# Reading a nanobody interface on a DUF4248 domain, mutation by mutation

The target is a DUF4248 domain-containing protein from Porphyromonas macacae, and the sequence shown may be only one domain of it. The binder is a nanobody, a single antibody domain that reaches its target mainly through three loops, CDR1, CDR2 and CDR3. Residues are numbered sequentially along each chain as shown.

Target sequence: MEKASNRQYGPERAMLEFRAYTFKELAGTYFPKHDPRQASRNLNNLIKSDSELHNVLRSHGWKPGRRLLTPLQVSVIGQYLGRPEEFFEIFGQ

Starting binder sequence: DVQLQESGGGLVQAGGSLRLSCAASGSILSFLEVGWWRQAPGKEREFVARILLNGRIRLADSVKGRFTISIDSAENTLALQMNRLKPEDTAVYYCFAMNSDQYWGQGTQVTVSS

Co-folded model of the target and the binder:
Amino acid sequence: MEKASNRQYGPERAMLEFRAYTFKELAGTYFPKHDPRQASRNLNNLIKSDSELHNVLRSHGWKPGRRLLTPLQVSVIGQYLGRPEEFFEIFGQ
Amino acid sequence: DVQLQESGGGLVQAGGSLRLSCAASGSILSFLEVGWWRQAPGKEREFVARILLNGRIRLADSVKGRFTISIDSAENTLALQMNRLKPEDTAVYYCFAMNSDQYWGQGTQVTVSS
């Protein structure tokens, strides 16, 4: 018998590692139950809506639309938004 | 579709307190973020406070220690408790909510007199 399972776009365990991520990969880590476009939109919206986070990211060389995030930029995002698992459990339920 | 309605604005003396509330037409816990922004006459709208769906809170430096943001899930409202108000806090305060789209309330006037 085949088991139907929920669609999973991002990694099964939402842990932030200290490394570079693509923006799409990081968004999928935060929102593994959303398709990649929606996950990226969610993450982008969260960054834009927090002007301090947005400013700190820019001070570390980030620009809107950038595909690659440095390990420091990833850490800053985690500092301001929290761990991905905090969102995954809410949306993954 | 999503509608936000602020209440609780008004005139208050410096040093006083005021509590703003924001009611949403849908469940407030369905948003990725809810928060408060404000706009003083002749100035750009500025961030005040927000709470993420995961419960994490941020406040602007200018209001830390004086303002508290909270969600009342029983009343389905977002609240902003404003203590030790200063004339510089005078502004229209806007409720903000976001998922894939952004939603704004119509605003409520807060005026702090000396």

The structures and the binding outcomes here are all computed, the outcomes from predicted interfaces; nothing has been measured in a laboratory.

The site on the target mixes helices and loops, and it has two characters. One is greasy, with F31, L46, L81, F87, I90 and F91. The other is polar and largely acidic, with N42, N45, S49, D50, E52 and E86. In the starting model, binder residues L32, L52, L53 and M98 meet mostly the greasy side chains. Binder R50 pairs with target D50, R58 with D50 and E52, and R56 with E86. Binder N54 hydrogen-bonds to E86 and to the backbone of L81, while E33 hydrogen-bonds to S49.

Each design below changes the running best, which is the starting binder at first. A design that ranks higher takes its place.

## N54R

Q: I'd be much obliged if you could tell me whether N54R, in CDR2, improves the affinity of this binder for the target.

A: No, affinity is predicted to drop, and by a large margin, so the starting binder remains the running best. N54 hydrogen-bonds to target E86 and to the backbone of L81, and rests against E86 and F87. The arginine variant has no placement that can be trusted, so its own contacts are unknown. A positive charge near E86 might look attractive, and the known contacts don't explain why it fares so badly.

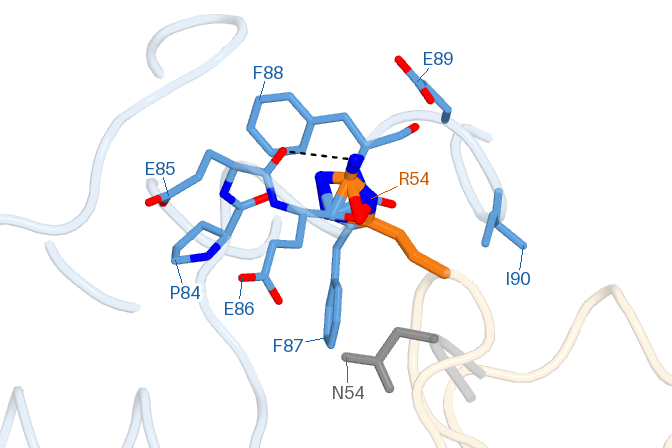
Close-up of N54R, with the old binder side chain in gray, the new one in orange, and target residues P84, E85, E86, F87, F88, E89 and I90 in blue. Only one of the repeated predictions is pictured each time, with dashes for its possible hydrogen bonds; the text follows the consensus of the predictions, so the two can differ.

## R56Y

Q: Does R56Y, also in CDR2, favour binding or disfavour it?

A: It disfavours it strongly, by prediction, and the running best is unchanged. R56 forms a salt bridge with target E86 and lies against G82, though it also sits near the like charge of R83. Tyrosine is neutral, so the likely cost is the salt bridge. The model gives no reliable position for the new ring.

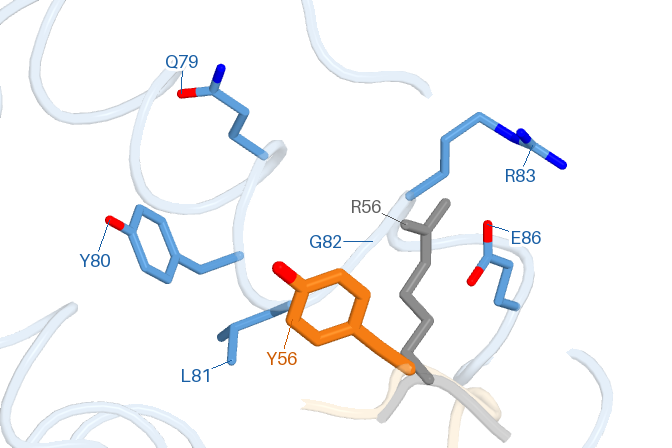
Close-up of R56Y, laid onto the earlier design's pose, with target residues Q79, Y80, L81, G82, R83 and E86.

## R56K/R58M

Q: I'm planning to introduce R56K/R58M, two mutations in CDR2. What happens to binding?

A: Binding is predicted to decrease greatly, and the starting binder stays in place. R56 pairs with target E86. R58 pairs with D50 and E52 and also touches Y80. Lysine keeps a positive charge at 56, but methionine gives one up at 58, facing two acids. That lost charge is a plausible cause, though the two mutations came together and neither can be blamed alone. Neither new side chain is confidently placed.

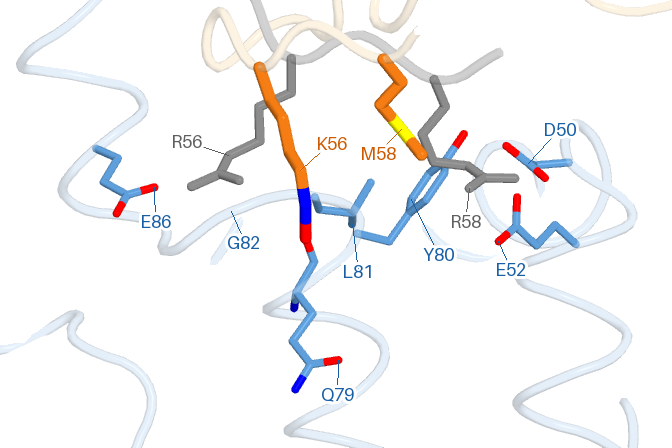
Close-up of R56K/R58M, with target residues D50, E52, Q79, Y80, L81, G82 and E86.

## N54S

Q: I'd be much obliged if you could tell me whether N54S improves the affinity of this binder for the target.

A: No, affinity is again predicted to drop a long way, and N54 stays in the running best. Serine is still polar and can still hydrogen-bond, but it is shorter than asparagine. It may therefore fail to keep both of N54's links, to E86 and to the backbone of L81. This is an inference, since the variant's pose is too uncertain to show its contacts.

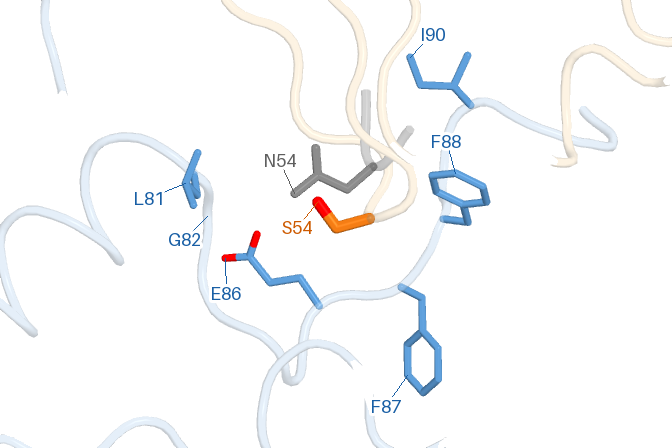
Close-up of N54S, with target residues L81, G82, E86, F87, F88 and I90.

## L32F/R58L

Q: Does L32F/R58L, one mutation in CDR1 and one in CDR2, favour binding or disfavour it?

A: The pair disfavours it, with a large predicted loss, and is not carried forward. L32 nestles against target F31, N42 and F91, while R58 holds D50 and E52 through salt bridges. Phenylalanine keeps position 32 greasy but makes it bulkier; leucine removes the charge at 58. The lost charge is the easier cost to understand, but this design can't separate the two effects, and its pose is not dependable.

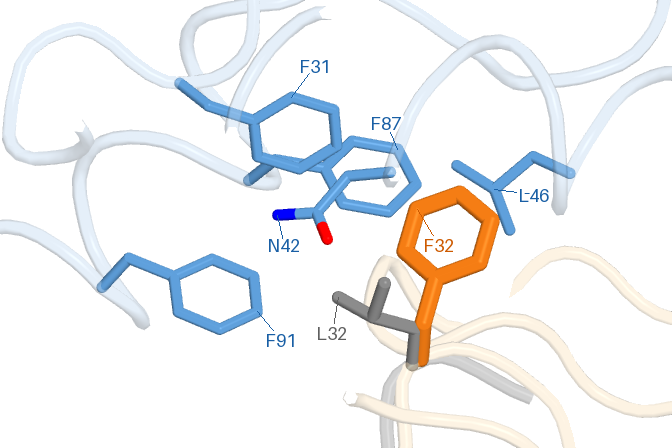
Close-up of L32F, laid onto the earlier design's pose, with target residues F31, N42, L46, F87 and F91.

## S100Y

Q: I'm planning to introduce S100Y, in CDR3. What happens to binding?

A: Binding is predicted to decrease, clearly but less severely than in the designs so far, so S100 stays. The backbone of S100 hydrogen-bonds to target R41 and N45. A tyrosine has the same kind of backbone, but its large ring may not fit where a small serine did. No trustworthy pose is available to confirm that.

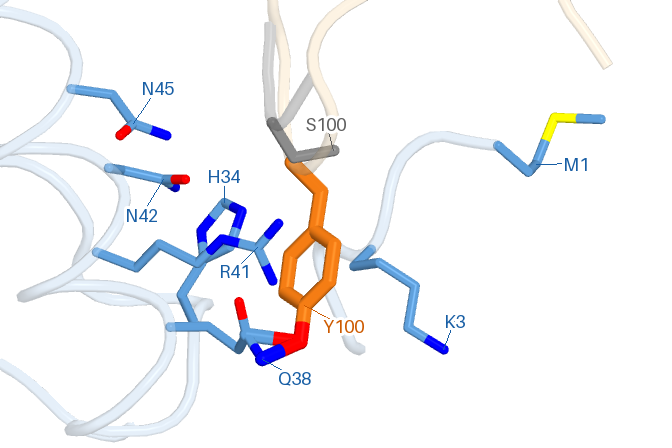
Close-up of S100Y, with target residues M1, K3, H34, Q38, R41, N42 and N45.

## R56S/M98I

Q: I'd be much obliged if you could tell me whether R56S/M98I, in CDR2 and CDR3, improves the affinity of this binder for the target.

A: No, affinity is predicted to drop sharply, and the running best is still the starting binder. R56 has its salt bridge with target E86; M98 lies against N45, L46 and S49. Serine has no charge to offer E86, which could account for much of the loss. Isoleucine is greasy like methionine but differently shaped, and its share of the result is unknown. The new contacts can't be read with confidence.

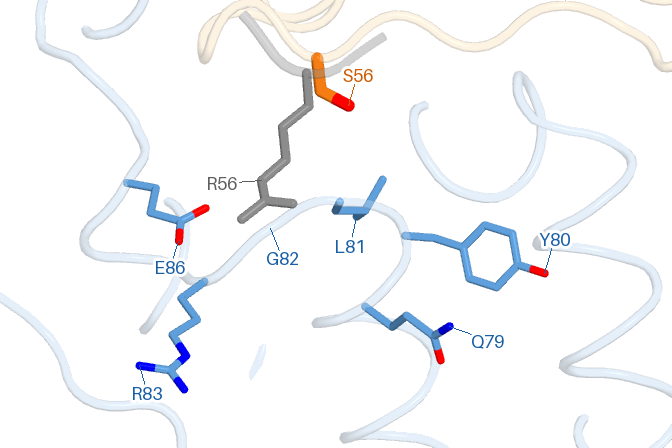
Close-up of R56S, from the design R56S/M98I, with target residues Q79, Y80, L81, G82, R83 and E86.

## L29S

Q: Does L29S, in CDR1, favour binding or disfavour it?

A: It favours it, by prediction, and the design with S29 becomes the running best. Neither the old leucine nor the new serine makes a steady contact with the target. The contacts therefore don't explain the gain, and it would be unwise to read it as a new interaction.

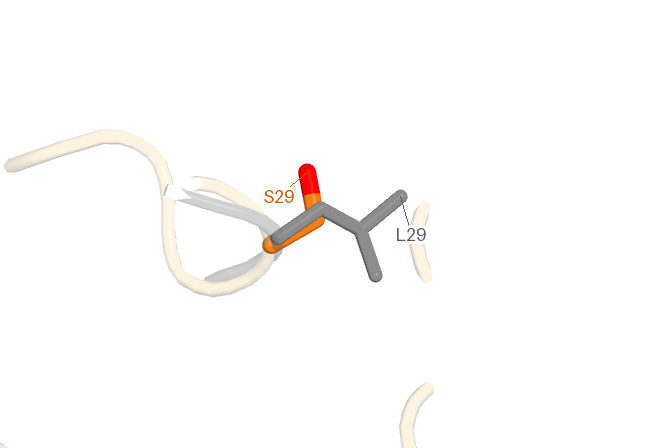
Close-up of L29S, where no target residue is close enough to be drawn.

## R56E

Q: I'm planning to introduce R56E into the design with S29. What happens to binding?

A: Binding is predicted to decrease by a large amount, so R56 is retained. In the running best, R56 still pairs with target E86 and touches G82. Glutamate reverses the charge, so the likely result is repulsion from E86 where there was attraction. The variant's position on the target is not reliable.

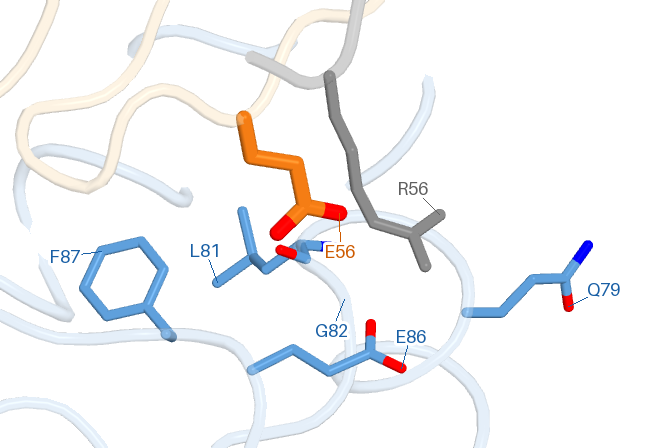
Close-up of R56E, with target residues Q79, L81, G82, E86 and F87.

## N99I

Q: I'd be much obliged if you could tell me whether N99I, in CDR3, improves the affinity of this binder for the target.

A: No, affinity is predicted to drop, a plain loss rather than a drastic one, and N99 stays. The backbone of N99 hydrogen-bonds to target N45. With isoleucine that bond is gone, and the new side chain finds no steady partner. Nearby, L53 loses its touch on F87 and M98 loses S49. A greasy side chain appears to bring nothing here to offset those losses.

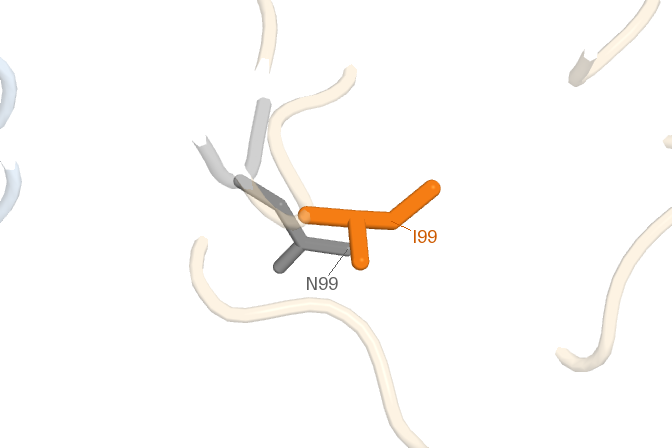
Close-up of N99I, where no target residue is close enough to be drawn.

## R56S

Q: Does R56S, this time as a single mutation, favour binding or disfavour it?

A: It disfavours it, and the predicted loss is large, so the running best keeps its arginine. Here the serine acts without any change at M98. Losing the salt bridge to target E86 is the probable cost, in line with the neutral tyrosine tried earlier. As before, the serine's own contacts can't be trusted.

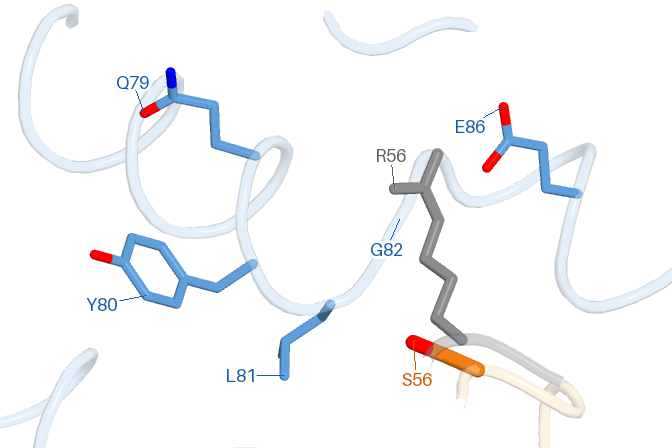
Close-up of R56S, with target residues Q79, Y80, L81, G82 and E86.

## L53I

Q: I'm planning to introduce L53I, in CDR2. What happens to binding?

A: Binding is predicted to increase, and I53 joins S29 in the new running best. L53 sits against target F87 and I90, and so does I53. Both side chains are greasy and equal in size, differing only in branching. The isoleucine may simply fit a little better, but the list of contacts is the same and doesn't show why.

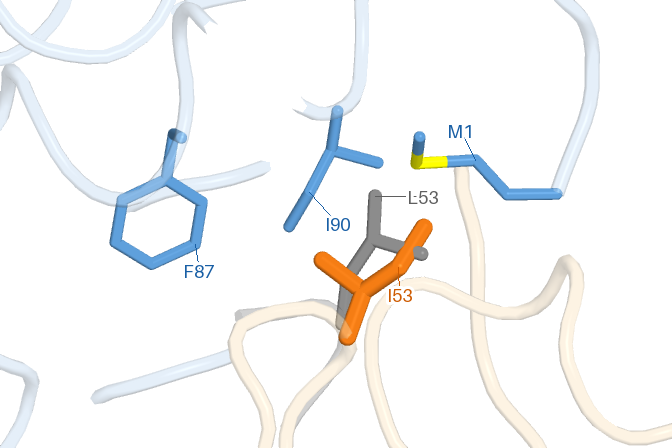
Close-up of L53I, with target residues M1, F87 and I90.

## R50Y/R58W

Q: I'd be much obliged if you could tell me whether R50Y/R58W, both in CDR2, improves the affinity of this binder for the target.

A: No, affinity is predicted to drop steeply, and both arginines stay. R50 pairs with target D50 and hydrogen-bonds to the backbone of Y80; R58 pairs with D50 and E52. The mutations swap two positive charges for neutral aromatic rings, leaving the acids without those partners. That probably matters, although the design doesn't show which loss weighs more, and its pose is unclear.

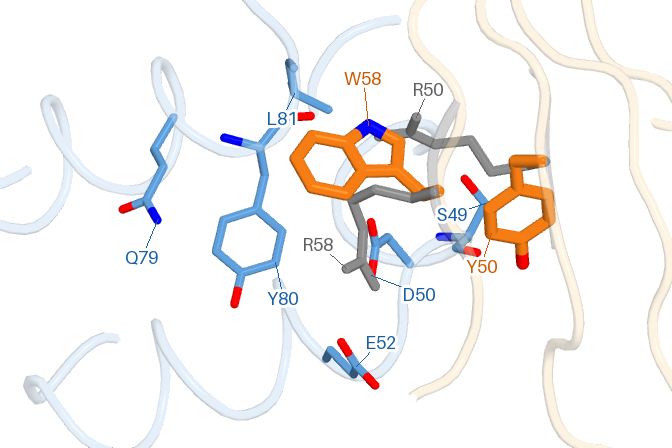
Close-up of R50Y/R58W, laid onto the earlier design's pose, with target residues S49, D50, E52, Q79, Y80 and L81.

## I53T

Q: Does I53T favour binding or disfavour it?

A: It disfavours it, by a plain predicted margin, so I53 stays. Isoleucine touches target F87 and I90. Threonine keeps F87 but trades I90 for F91. It is smaller and partly polar, so it is probably a weaker match for these greasy neighbours.

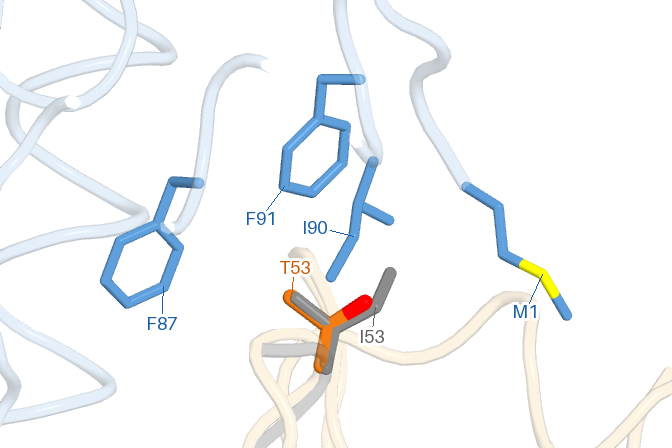
Close-up of I53T, with target residues M1, F87, I90 and F91.

## F31G/L32G

Q: I'm planning to introduce F31G/L32G, two neighbours in CDR1. What happens to binding?

A: Binding is predicted to decrease heavily, and the running best is unchanged. Binder F31 only grazes target M1, whereas L32 meets M1, F31, N42 and L46. Glycine has no side chain to fill either place. The loss of L32's greasy surface is the likelier cause, but the mutations were made together, and no dependable pose separates them.

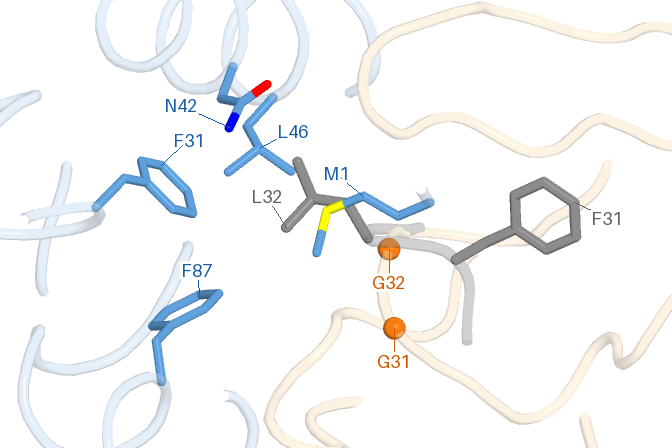
Close-up of F31G/L32G, laid onto the earlier design's pose, with target residues M1, F31, N42, L46 and F87.

## L52V

Q: I'd be much obliged if you could tell me whether L52V, in CDR2, improves the affinity of this binder for the target.

A: No, affinity is predicted to drop by a wide margin, and L52 is kept. L52 rests against target L81, greasy against greasy. Valine is greasy too but smaller, so it may not fill the space as well. The size of the fall is striking for so modest a change, and the uncertain pose doesn't account for it.

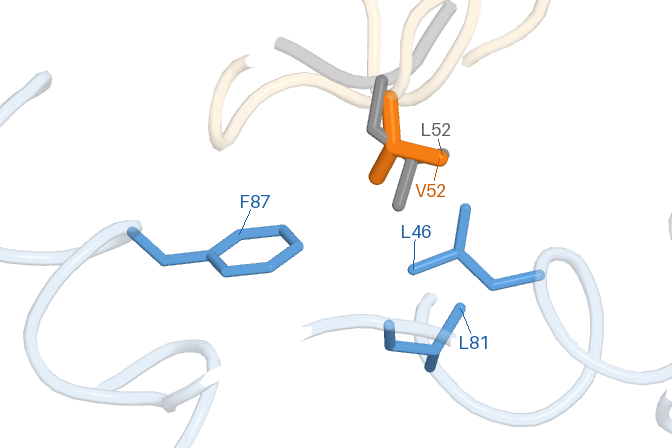
Close-up of L52V, with target residues L46, L81 and F87.

## N54H

Q: Does N54H favour binding or disfavour it?

A: It disfavours it, with another large predicted loss, and the running best still has N54. The asparagine's links are to E86 and the backbone of L81, with F87 alongside. Histidine is polar and aromatic, so it might seem suited to both kinds of neighbour. The contacts don't explain why it fails, and its placement is in doubt.

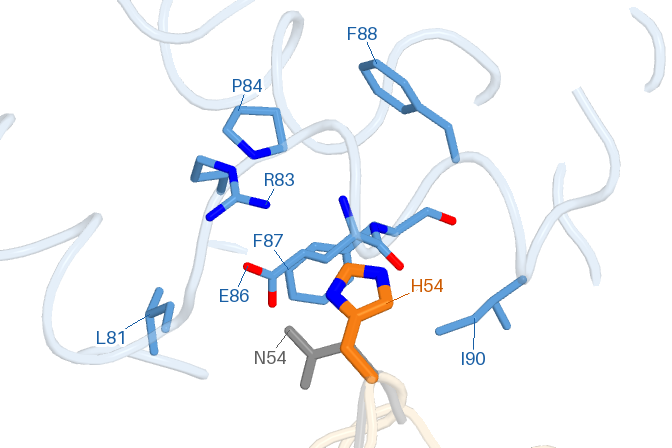
Close-up of N54H, laid onto the earlier design's pose, with target residues L81, R83, P84, E86, F87, F88 and I90.

## N54W/R56T

Q: I'm planning to introduce N54W/R56T, two mutations in CDR2. What happens to binding?

A: Binding is predicted to increase, and this design becomes the running best. The binder shifts on the target. W54 now lies among target Y30, F31, L46 and F87 and hydrogen-bonds to the backbone of L81. T56 touches L81 and also hydrogen-bonds to its backbone. The price is N54's bond and R56's salt bridge to E86, I53's contacts with F87 and I90, and R58's packing against D50. A large aromatic surface among greasy residues plausibly repays this, but the credit belongs to the pair.

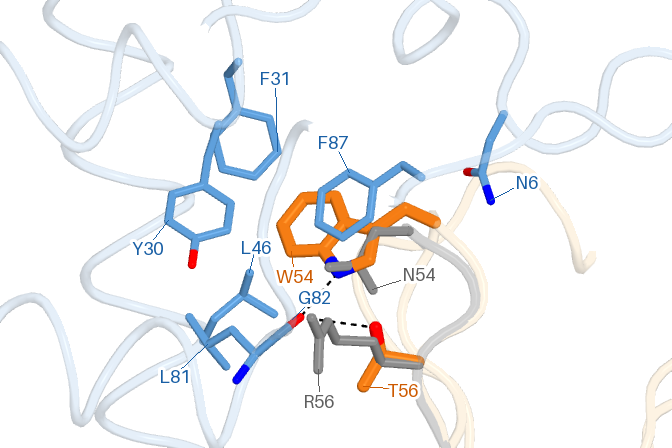
Close-up of N54W/R56T, with the old binder laid onto the new pose and target residues N6, Y30, F31, L46, L81, G82 and F87.

## T56R

Q: I'd be much obliged if you could tell me whether T56R, which restores the arginine beside W54, improves the affinity of this binder for the target.

A: No, affinity is predicted to drop, by a plain margin, and T56 stays. The arginine regains its salt bridge with target E86, touches G82 and hydrogen-bonds to the backbone of Q79, while W54 gains F91. What goes is T56's contact and hydrogen bond with L81. On contacts alone the arginine might look richer, so they don't explain the result. It does show that, with W54 present, threonine is the better predicted partner.

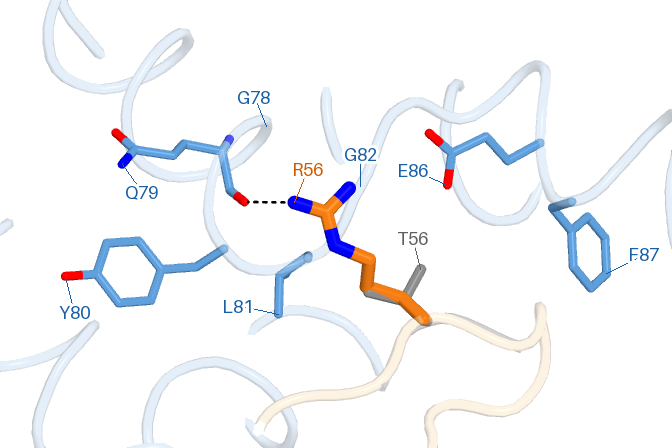
Close-up of T56R, with target residues G78, Q79, Y80, L81, G82, E86 and F87.

## The final design

The overall best is the design carrying L29S, L53I, N54W and R56T. It is predicted to bind far better than the starting binder, though its modelled interface is only moderately confident.

Final binder sequence: DVQLQESGGGLVQAGGSLRLSCAASGSISSFLEVGWWRQAPGKEREFVARILIWGTIRLADSVKGRFTISIDSAENTLALQMNRLKPEDTAVYYCFAMNSDQYWGQGTQVTVSS

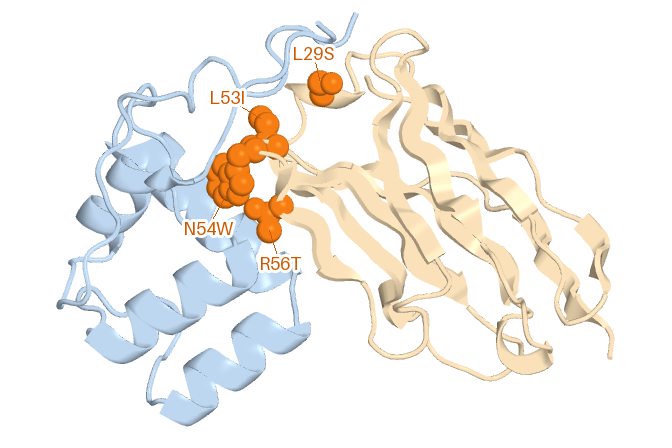
The whole final complex, with the target in pale blue, the binder in pale orange, and the side chains that differ from the start as orange spheres.

## What this target wants from a binder

The predictions favor a binder that serves both the greasy and the acidic sides of this site. At position 54, they favor a tryptophan among target Y30, F31, L46 and F87, paired with threonine at 56. Arginine, serine and histidine at 54 all fared badly, but each was tried beside R56, in the earlier pose. Tryptophan was never compared directly with asparagine on its own.

Position 56 depends on its neighbour. Beside N54, arginine facing E86 is favored over tyrosine, serine or glutamate; beside W54, threonine is favored over arginine.

Positive charge at 50 and 58 suits target D50 and E52. Every design that removed it lost heavily, though always with a second mutation present. Greasy side chains suit 32, 52 and 53: leucine at 52 rather than the smaller valine, and isoleucine at 53 rather than leucine or threonine. At 32, leucine is the safe choice, but its alternatives were tested only in pairs.

In CDR3, the predictions favor keeping N99 and S100, whose isoleucine and tyrosine replacements both lost. M98 makes sensible contacts but was never tested alone, and E33, bonded to S49, was not tested at all. Serine at 29 is favored for reasons the contacts don't reveal.

The things to avoid are stripping positive charge from 50 or 58, trimming the greasy side chains at 52 and 53, and judging position 54 or 56 without looking at the other.